# A nanobody interface with ribosomal protein uL29

## The starting design and its footprint

The starting design was a nanobody (VHH) that sat against a mostly helical surface of the large ribosomal subunit protein uL29 from Chloroflexota. None of the binders described here was made or assayed, and all structures and binding effects are predictions.

Target sequence: MSKLNDRRKEISELSAGEAQNQVKELRLKLFQLRLQQQRGEVKNSRVFAQTRKDIARLLHRLTVLENEQ

Starting nanobody: QVQLQESGGGLVQAGGSLRLSCTTSGFIGYGAIISWFRQAPGEEREFVGAIRISSGRTDYADSVEGRFTISRDNAKNTFYLQMNSLKTEDTAVYYCARIVAIFISDLRPDDVDVWGQGTQVTVSS

Modelled complex:
């Protein structure tokens, strides 16, 4: 079915704790990508951009959850 | 540091079944996805399927939907790819992969953080 529906389901299944843990892991991934770039290792800019967008989505999810309290 | 090792590849006749294993070492990470990719000679690596560890949610390529199933044995840190109704088109090197992402859909080879070494699957007619 549509990718949008699948994405909405994945986000809606996250608890606050899960979202916080995923932010930590994605920030580590971003850090590792930056280190690889510094070493002259070519990295796909799509993965960099996608990782930043995923962090933003998780932070938004956390804001939604906080507002429900 | 996560390491992945595939096993279970081999020769099988069309219509047959085969189960691949991916053994993980170290913590896979919260929010991780374990995925299977495959590469036929002269082709790019292609997505086969994935499982989100935390939820058990799965996604499959259209070409294998209904024939392949991913599962996990939590006790042994092992993930399985059960391949049924195999076709000659399924002949490839199969790779286990770890991905950290919030969505299980639209996974591409460049999303992969850690690759396994691969295991050959050959389907004869």
């Amino acid at each position: 079915m549509s990718k949008l529906n699948d994405r909405r389901k994945e986000i809606s299944e996250l608890s606050a704790g899960e979202a916080q843990n995923q932010v930590k892991e994605l920030r580590l991934k971003l850090f590792q990508l930056r280190l690889q770039q510094q070493r002259g290792e070519v990295k796909n800019s799509r993965v960099f951009a996608q990782t930043r967008k995923d962090i933003a989505r998780l932070l938004h999810r956390l804001t939604v959850l906080e507002n429900e309290q | 540091q996560v390491q992945l090792q595939e096993s279970g590849g081999g020769l099988v006749q069309a219509g047959g079944s085969l189960r691949l294993s991916c053994t993980t070492s170290g913590f896979i990470g919260y929010g991780a996805i374990i995925s299977w990719f495959r590469q036929a000679p002269g082709e790019e690596r292609e997505f086969v399927g994935a499982i989100r560890i935390s939820s058990g949610r799965t996604d499959y390529a259209d070409s294998v939907e209904g024939r392949f199933t991913i599962s996990r044995d939590n006790a042994k840190n092992t993930f399985y790819l059960q391949m049924n109704s195999l076709k000659t088109e399924d002949t490839a090197v199969y790779y286990c992969a770890r991905i950290v992402a919030i969505f299980i859909s639209d996974l591409r080879p460049d999303d992969v953080d850690v690759w396994g070494q691969g295991t050959q699957v050959t389907v004869s007619s």

Residues are numbered sequentially along each chain, without an antibody numbering scheme. CDR3 supplied most of the interface. Its Val100 lay against target Glu25 and Leu26 and made a backbone hydrogen bond with target Lys29. Binder Ile102 rested on target Asp54, Arg57 and Leu58, and binder Phe103 on target Arg7, Glu10, Ile11 and Arg57. Further along the loop, aspartates formed salt bridges: Asp106 with target Lys3, Asp110 and Asp111 with target Arg46, and Asp113 with target Lys29. CDR1 met the target around Glu25, while CDR2 presented arginines to target Glu10 and Glu13.

Each mutant was built on, and compared with, the best design up to that point, called the current lead. Initially this was the starting design.

## CDR3 and the flanking loops

In the D110H+D113Q mutant, binding was predicted to be weaker than in the current lead. Besides pairing with target Arg46, binder Asp110 had hydrogen-bonded to target Asn44 and rested against target Val47, while binder Asp113 had paired with target Lys29. The mutant could not be placed reliably on the target. Removing carboxylates that faced basic residues was a plausible cause, although the effects of the two substitutions could not be separated.

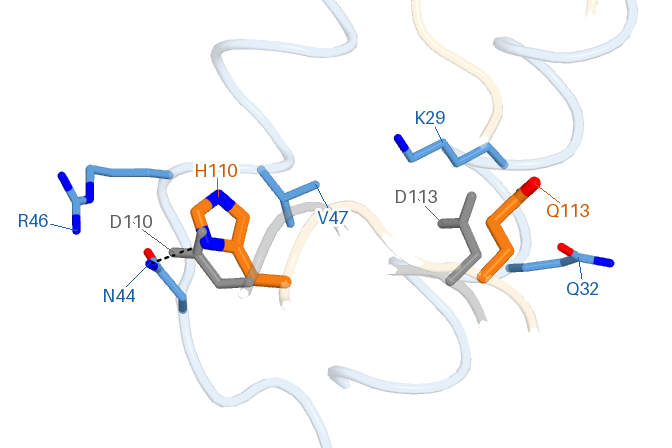
D110H+D113Q near target Lys29, Asn44, Arg46 and Val47, with old side chains in gray, new ones in orange and target residues in blue. Throughout, dashed lines are the polar contacts of just the one model drawn; the text counts only contacts that most of the models share.

After I102K, the nanobody was expected to bind far more loosely. The isoleucine had lain against target Asp54, Arg57 and Leu58, and no dependable arrangement emerged for the lysine. Although it might have paired with the aspartate, a positive charge close to the arginine and the nonpolar leucine was probably unfavorable.

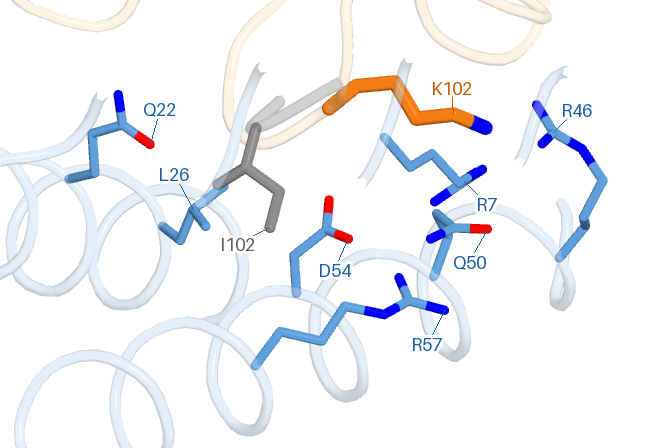
I102K laid onto the earlier design's pose, with target residues including Gln50, Asp54 and Arg57.

With D110L in place, the current lead was predicted to remain the better binder. Leucine is close to aspartate in shape, but its side chain can supply neither the hydrogen bond to target Asn44 nor the salt bridge to target Arg46. Its own contacts were uncertain, yet this single substitution suggested that polar interactions mattered more here than extra nonpolar surface near target Val47.

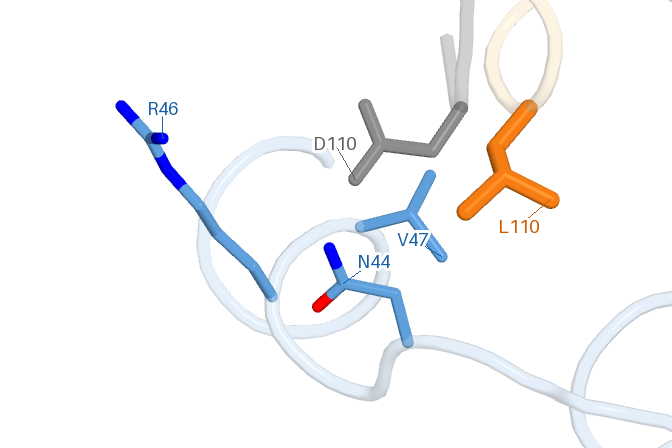
D110L beside target Asn44, Arg46 and Val47.

G29N+R108W, compared with the current lead, was predicted to reduce affinity. Binder Gly29 in CDR1 had only grazed target Glu25, and binder Arg108 had leaned on target Arg46 despite their shared positive charge. The pair of substitutions removed that like-charge contact but added bulk at both sites. Without a trustworthy model of the complex, neither could be singled out.

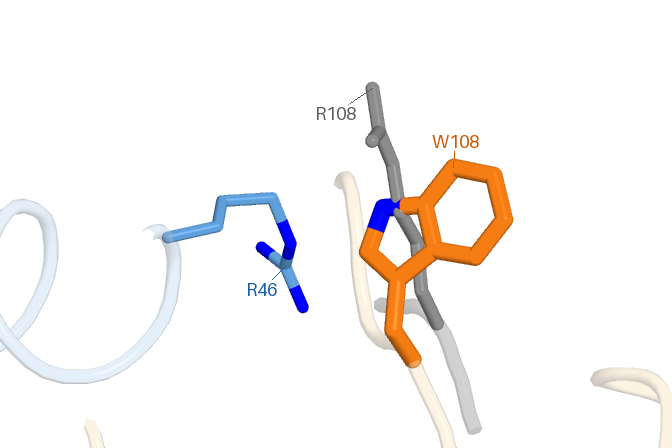
R108W next to target Arg46.

In the I102E mutant, predicted binding was about as strong as in the current lead, which was retained. The glutamate kept the isoleucine's packing against target Asp54, Arg57 and Leu58, adding a salt bridge to that arginine and a backbone hydrogen bond to that aspartate. However, it also brought a like charge close to target Asp54, and binder Asp110 no longer packed against target Asn44. The gains and costs may have roughly cancelled.

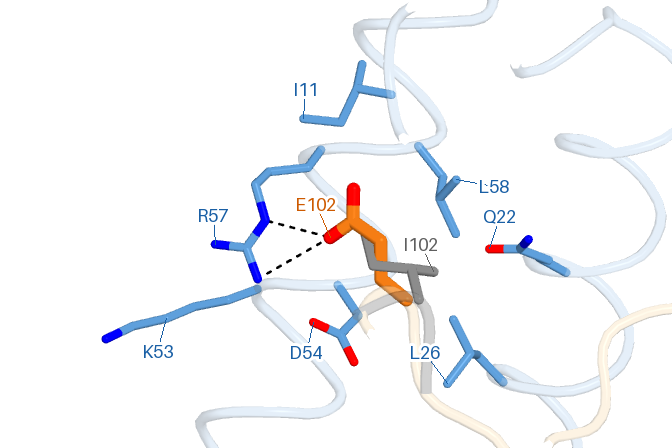
I102E among target residues including Asp54, Arg57 and Leu58.

After S105W, the nanobody was expected to bind more loosely. Binder Ser105 had made only glancing contact with target Arg7 and Glu10, and the position of the tryptophan remained unresolved. A large indole may have been hard to accommodate, since light contact does not necessarily mean spare room.

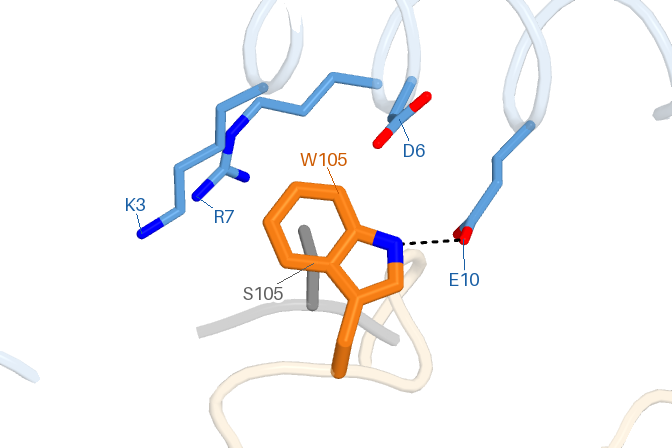
S105W beside target Lys3, Asp6, Arg7 and Glu10.

With G29I+R52N introduced, the current lead was computed to be the stronger binder. Arg52 in CDR2 had formed a salt bridge with target Glu10, which a neutral asparagine cannot reproduce, and the isoleucine added a branched side chain where the binder's glycine had brushed target Glu25. Either could have contributed, and the mutant's binding geometry was too uncertain to distinguish them.

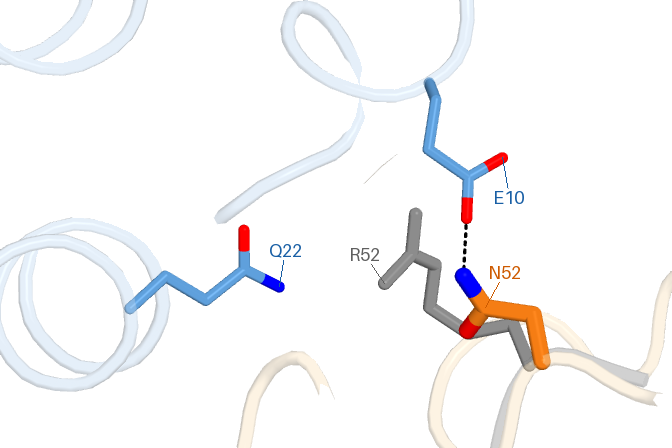
R52N with target Glu10 and Gln22.

G31K+D106Q was predicted to reduce affinity sharply relative to the current lead. Binder Gly31 had scarcely reached target Gln22 and Glu25, whereas binder Asp106 had packed and formed a salt bridge with target Lys3. No reliable complex was obtained. Loss of the charge pair, crowding at the former glycine, or both could have accounted for the drop.

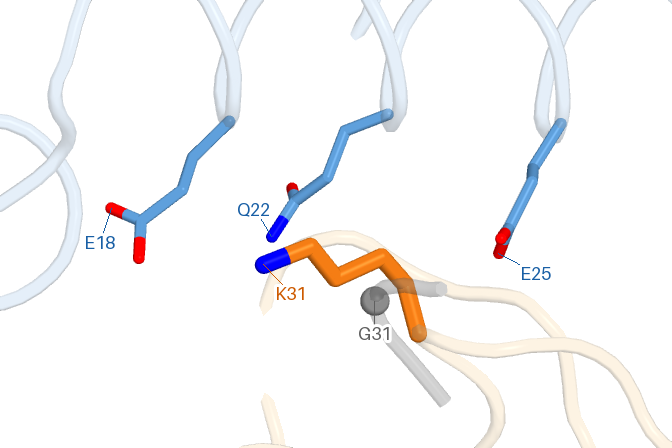
G31K near target Glu18, Gln22 and Glu25.

## The target's N-terminal helix

In the F103D mutant, modelled binding was about equal to that of the current lead, and the substitution was not carried forward. The phenyl ring had spanned target Arg7, Glu10, Ile11 and Arg57, of which the aspartate kept only Arg7, now with a salt bridge. Elsewhere, binder Tyr30 gained packing against target Glu25, and binder Arg57 came near the like charge of target Lys9. An ion pair apparently compensated for the broader aromatic contact.

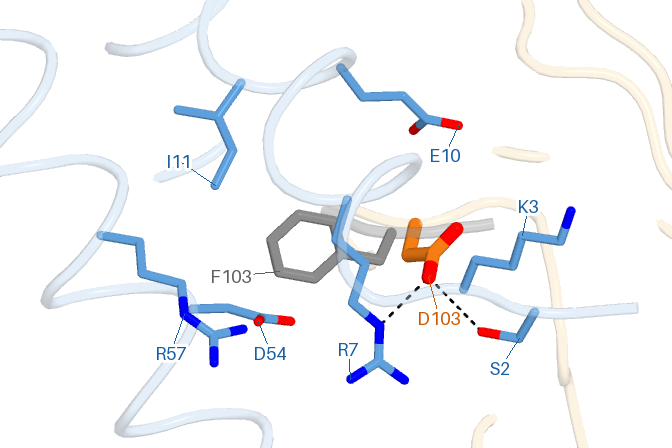
F103D with target residues including Arg7, Glu10, Ile11 and Arg57.

After F103Y+D110Y, looser binding was predicted. One substitution added a hydroxyl to the ring lying against target Arg7 and Ile11, and the other removed a carboxylate paired with target Arg46. Neither tyrosine could be located with confidence. The result agreed with the earlier replacements of binder Asp110, so it revealed little about tyrosine at position 103.

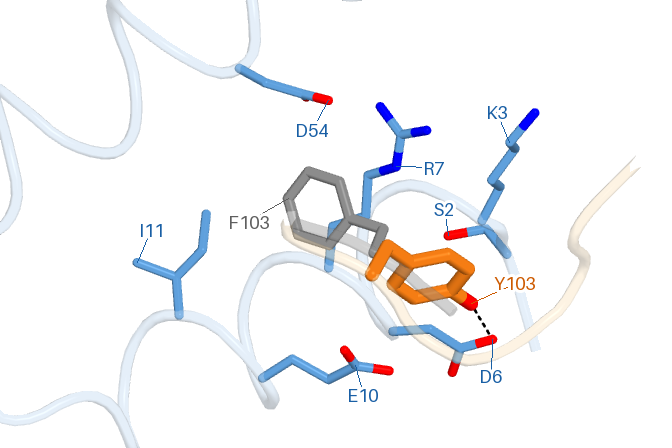
F103Y with target residues including Arg7, Glu10 and Ile11.

With D106W in place, the current lead was expected to bind better than the mutant. Binder Asp106 had rested against target Lys3 and paired with its charge, whereas the tryptophan's contacts could not be established. This substitution, made alone, suggested that a small acidic side chain suited the site better than a bulky neutral one.

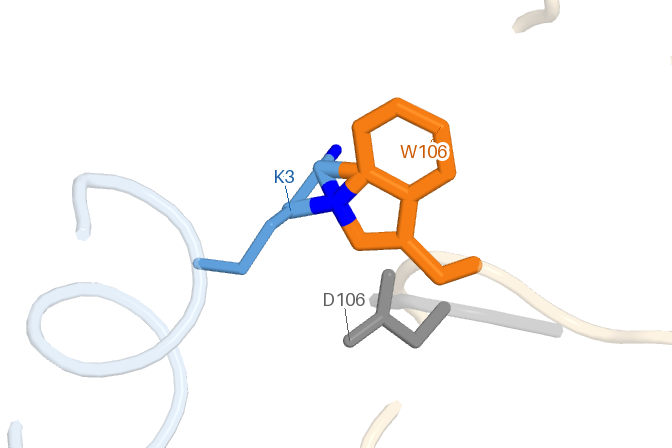
D106W beside target Lys3.

## CDR1 and target Glu25

G29S+Y30S, compared with the current lead, was predicted to enhance affinity. Binder Ser29 formed a hydrogen bond with target Glu25, which the glycine had hardly touched. Binder Ser30 made no persistent contact, giving up the tyrosine's packing against target Asn21 and its backbone hydrogen bond to target Glu25. A small hydroxyl group is a good partner for a carboxylate and may have explained the gain, but neither substitution was examined alone. Both were carried forward in the new lead.

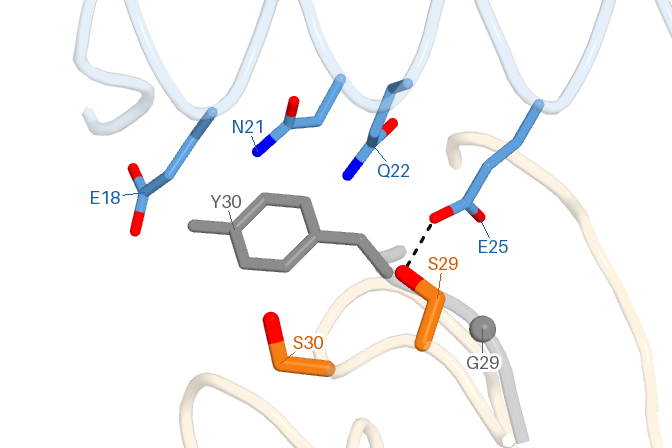
G29S+Y30S near target Glu18, Asn21, Gln22 and Glu25.

## The CDR3 core and its charged surroundings

In the I102W+F103W mutant, binding was predicted to be far weaker than in the current lead. In that lead, binder Ile102 touched target Ile11 as well as Asp54, Arg57 and Leu58, and binder Phe103 shared the contacts with target Ile11 and Arg57. The mutant had no well-defined placement. Adjacent tryptophans probably exceeded the space available on this shared surface.

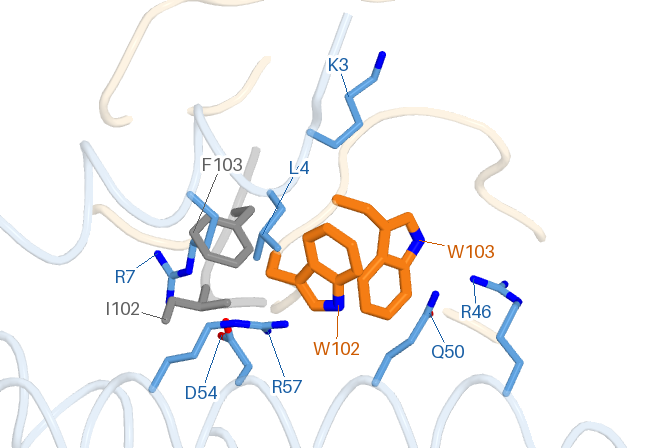
I102W+F103W with target residues including Arg7, Asp54 and Arg57.

After I102L, the nanobody was expected to bind far more tightly, and this mutant became the current lead. Like the isoleucine, the leucine lay against target Ile11, Asp54, Arg57 and Leu58, but it added a backbone hydrogen bond to target Asp54. Leucine branches one carbon further from the main chain, which may have let the loop settle more favorably. Because I102E had made the same hydrogen bond without a net gain, the fit of an uncharged side chain probably mattered too.

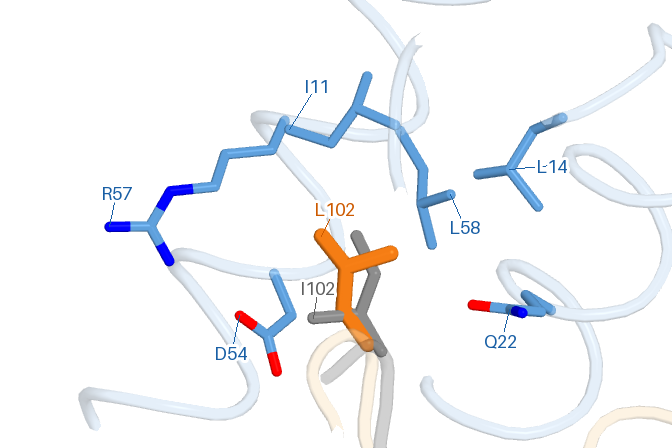
I102L among target residues including Ile11, Asp54, Arg57 and Leu58.

With L102P+D106G introduced, the current lead was predicted to be much the better binder. The proline touched target Leu26, Asp54 and Leu58 but lost target Ile11 and Arg57. The backbone hydrogen bond to target Asp54 also disappeared, consistent with proline's lack of an amide hydrogen. The glycine gave up the salt bridges that binder Asp106 had by then formed with both Lys3 and Arg7 of the target, and binder Ser105 lost a hydrogen bond to that arginine. New contacts elsewhere, including binder Phe103 against target Asp54, evidently did not compensate.

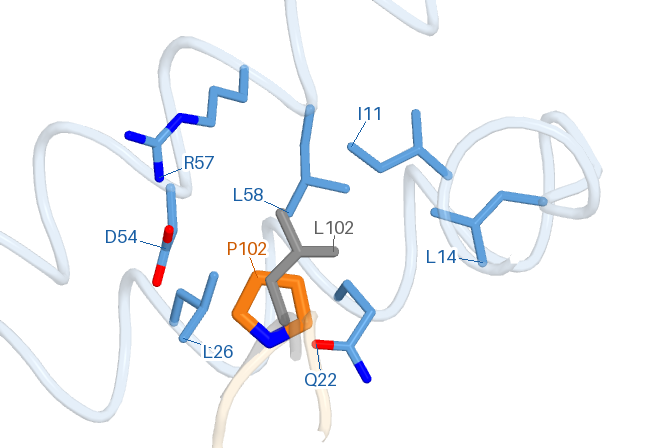
L102P with target residues including Ile11, Leu26, Asp54 and Leu58.

R57S+R108D was computed to reduce affinity relative to the current lead. Binder Arg57 had sat near the like charge of target Lys9, but it had also packed against target Glu10 and paired with target Glu13, whereas the serine held no lasting contact. Binder Asp108 replaced a repulsion with a salt bridge to target Arg46, yet binder Asp110 lost its own bridge to that arginine and its packing against target Val47. The new charge pair may therefore have merely displaced an existing one while CDR2 lost a foothold.

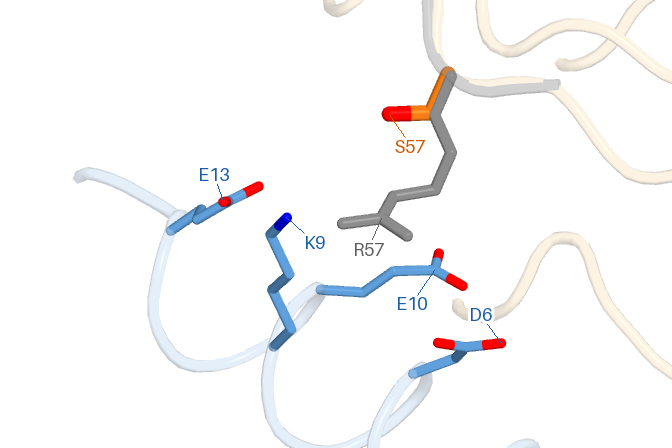
R57S near target Asp6, Lys9, Glu10 and Glu13.

In the L102G mutant, modelled binding was far weaker than in the current lead. All of the leucine's packing vanished, and the glycine made only a backbone hydrogen bond to target Gln22. Binder Ala101 picked up target Leu26, and binder Phe103 reached target Asp54 and Leu58, but binder Val100 lost its contacts with target Leu26 and Lys29. The leucine thus seemed both to fill the site and to hold the neighboring loop residues in position.

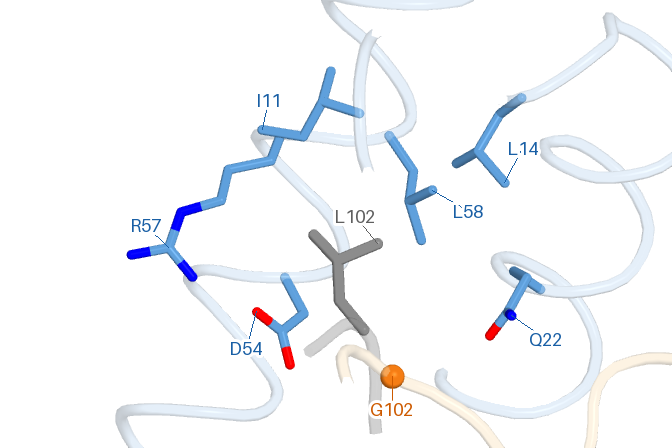
L102G with target residues including Gln22, Asp54, Arg57 and Leu58.

After L102Y+D110H, much looser binding was predicted. The tyrosine retained the leucine's contacts and also reached target Leu14, so its own contacts did not explain the loss. The histidine kept the hydrogen bond to target Asn44 and the packing against target Val47, but lacked the salt bridge to target Arg46. Binder Arg108 also stopped packing against that arginine, and binder Asp106 lost its bridge to target Lys3. Weakened charge pairing was a plausible cause, although strain from the larger ring could not be excluded.

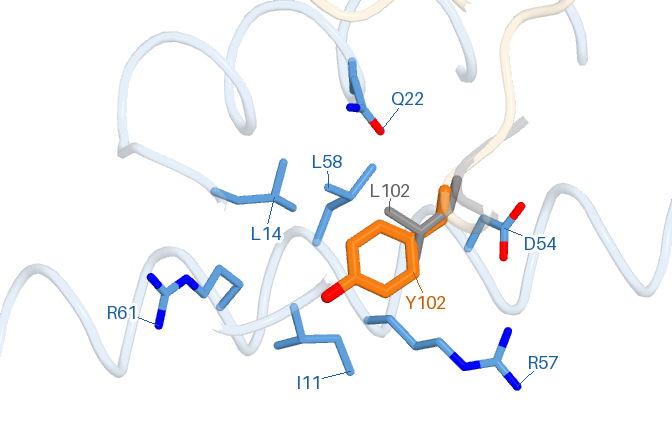
L102Y among target residues including Ile11, Leu14, Asp54, Arg57 and Leu58.

## The interface as a whole

The best design of the series carried G29S+Y30S+I102L. It was predicted to bind far better than the starting design, and its interface was modelled with confidence.

Final nanobody: QVQLQESGGGLVQAGGSLRLSCTTSGFISSGAIISWFRQAPGEEREFVGAIRISSGRTDYADSVEGRFTISRDNAKNTFYLQMNSLKTEDTAVYYCARIVALFISDLRPDDVDVWGQGTQVTVSS

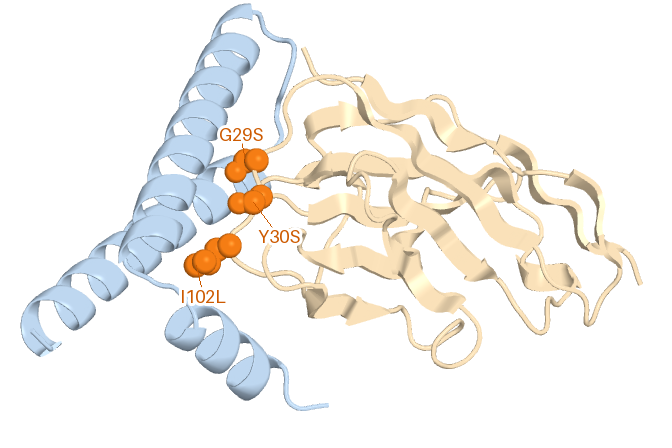
The whole final complex, with the target in pale blue, the binder in pale orange and the side chains that differ from the start as orange spheres.

The predictions favored an interface centered on CDR3, with leucine at binder position 102 against target Ile11, Asp54, Arg57 and Leu58. Glutamate there only matched isoleucine, while lysine and glycine were strongly disfavored. Proline, tyrosine and tryptophan also fared very poorly, though only in combination with other substitutions. Binder position 103 accepted either a broadly packed phenylalanine or an aspartate paired with target Arg7. In CDR1, serines at positions 29 and 30 were favored as a pair, with the first lying against target Glu25 in the final model.

Around this core, the predictions favored acidic binder residues opposite the target's basic ones: Asp106 for target Lys3 and Arg7, Asp110 for target Arg46 and, on less direct evidence, Asp113 for target Lys29. Binder Val100, Ile104 and Asp111 contributed contacts but were never varied. Tryptophan at binder position 105 or 106 was disfavored, as were both double mutants that removed a CDR2 arginine. Overall, the models preferred a well-fitted, medium-sized aliphatic side chain at the center, with the surrounding salt bridges intact and no bulky additions at the rim.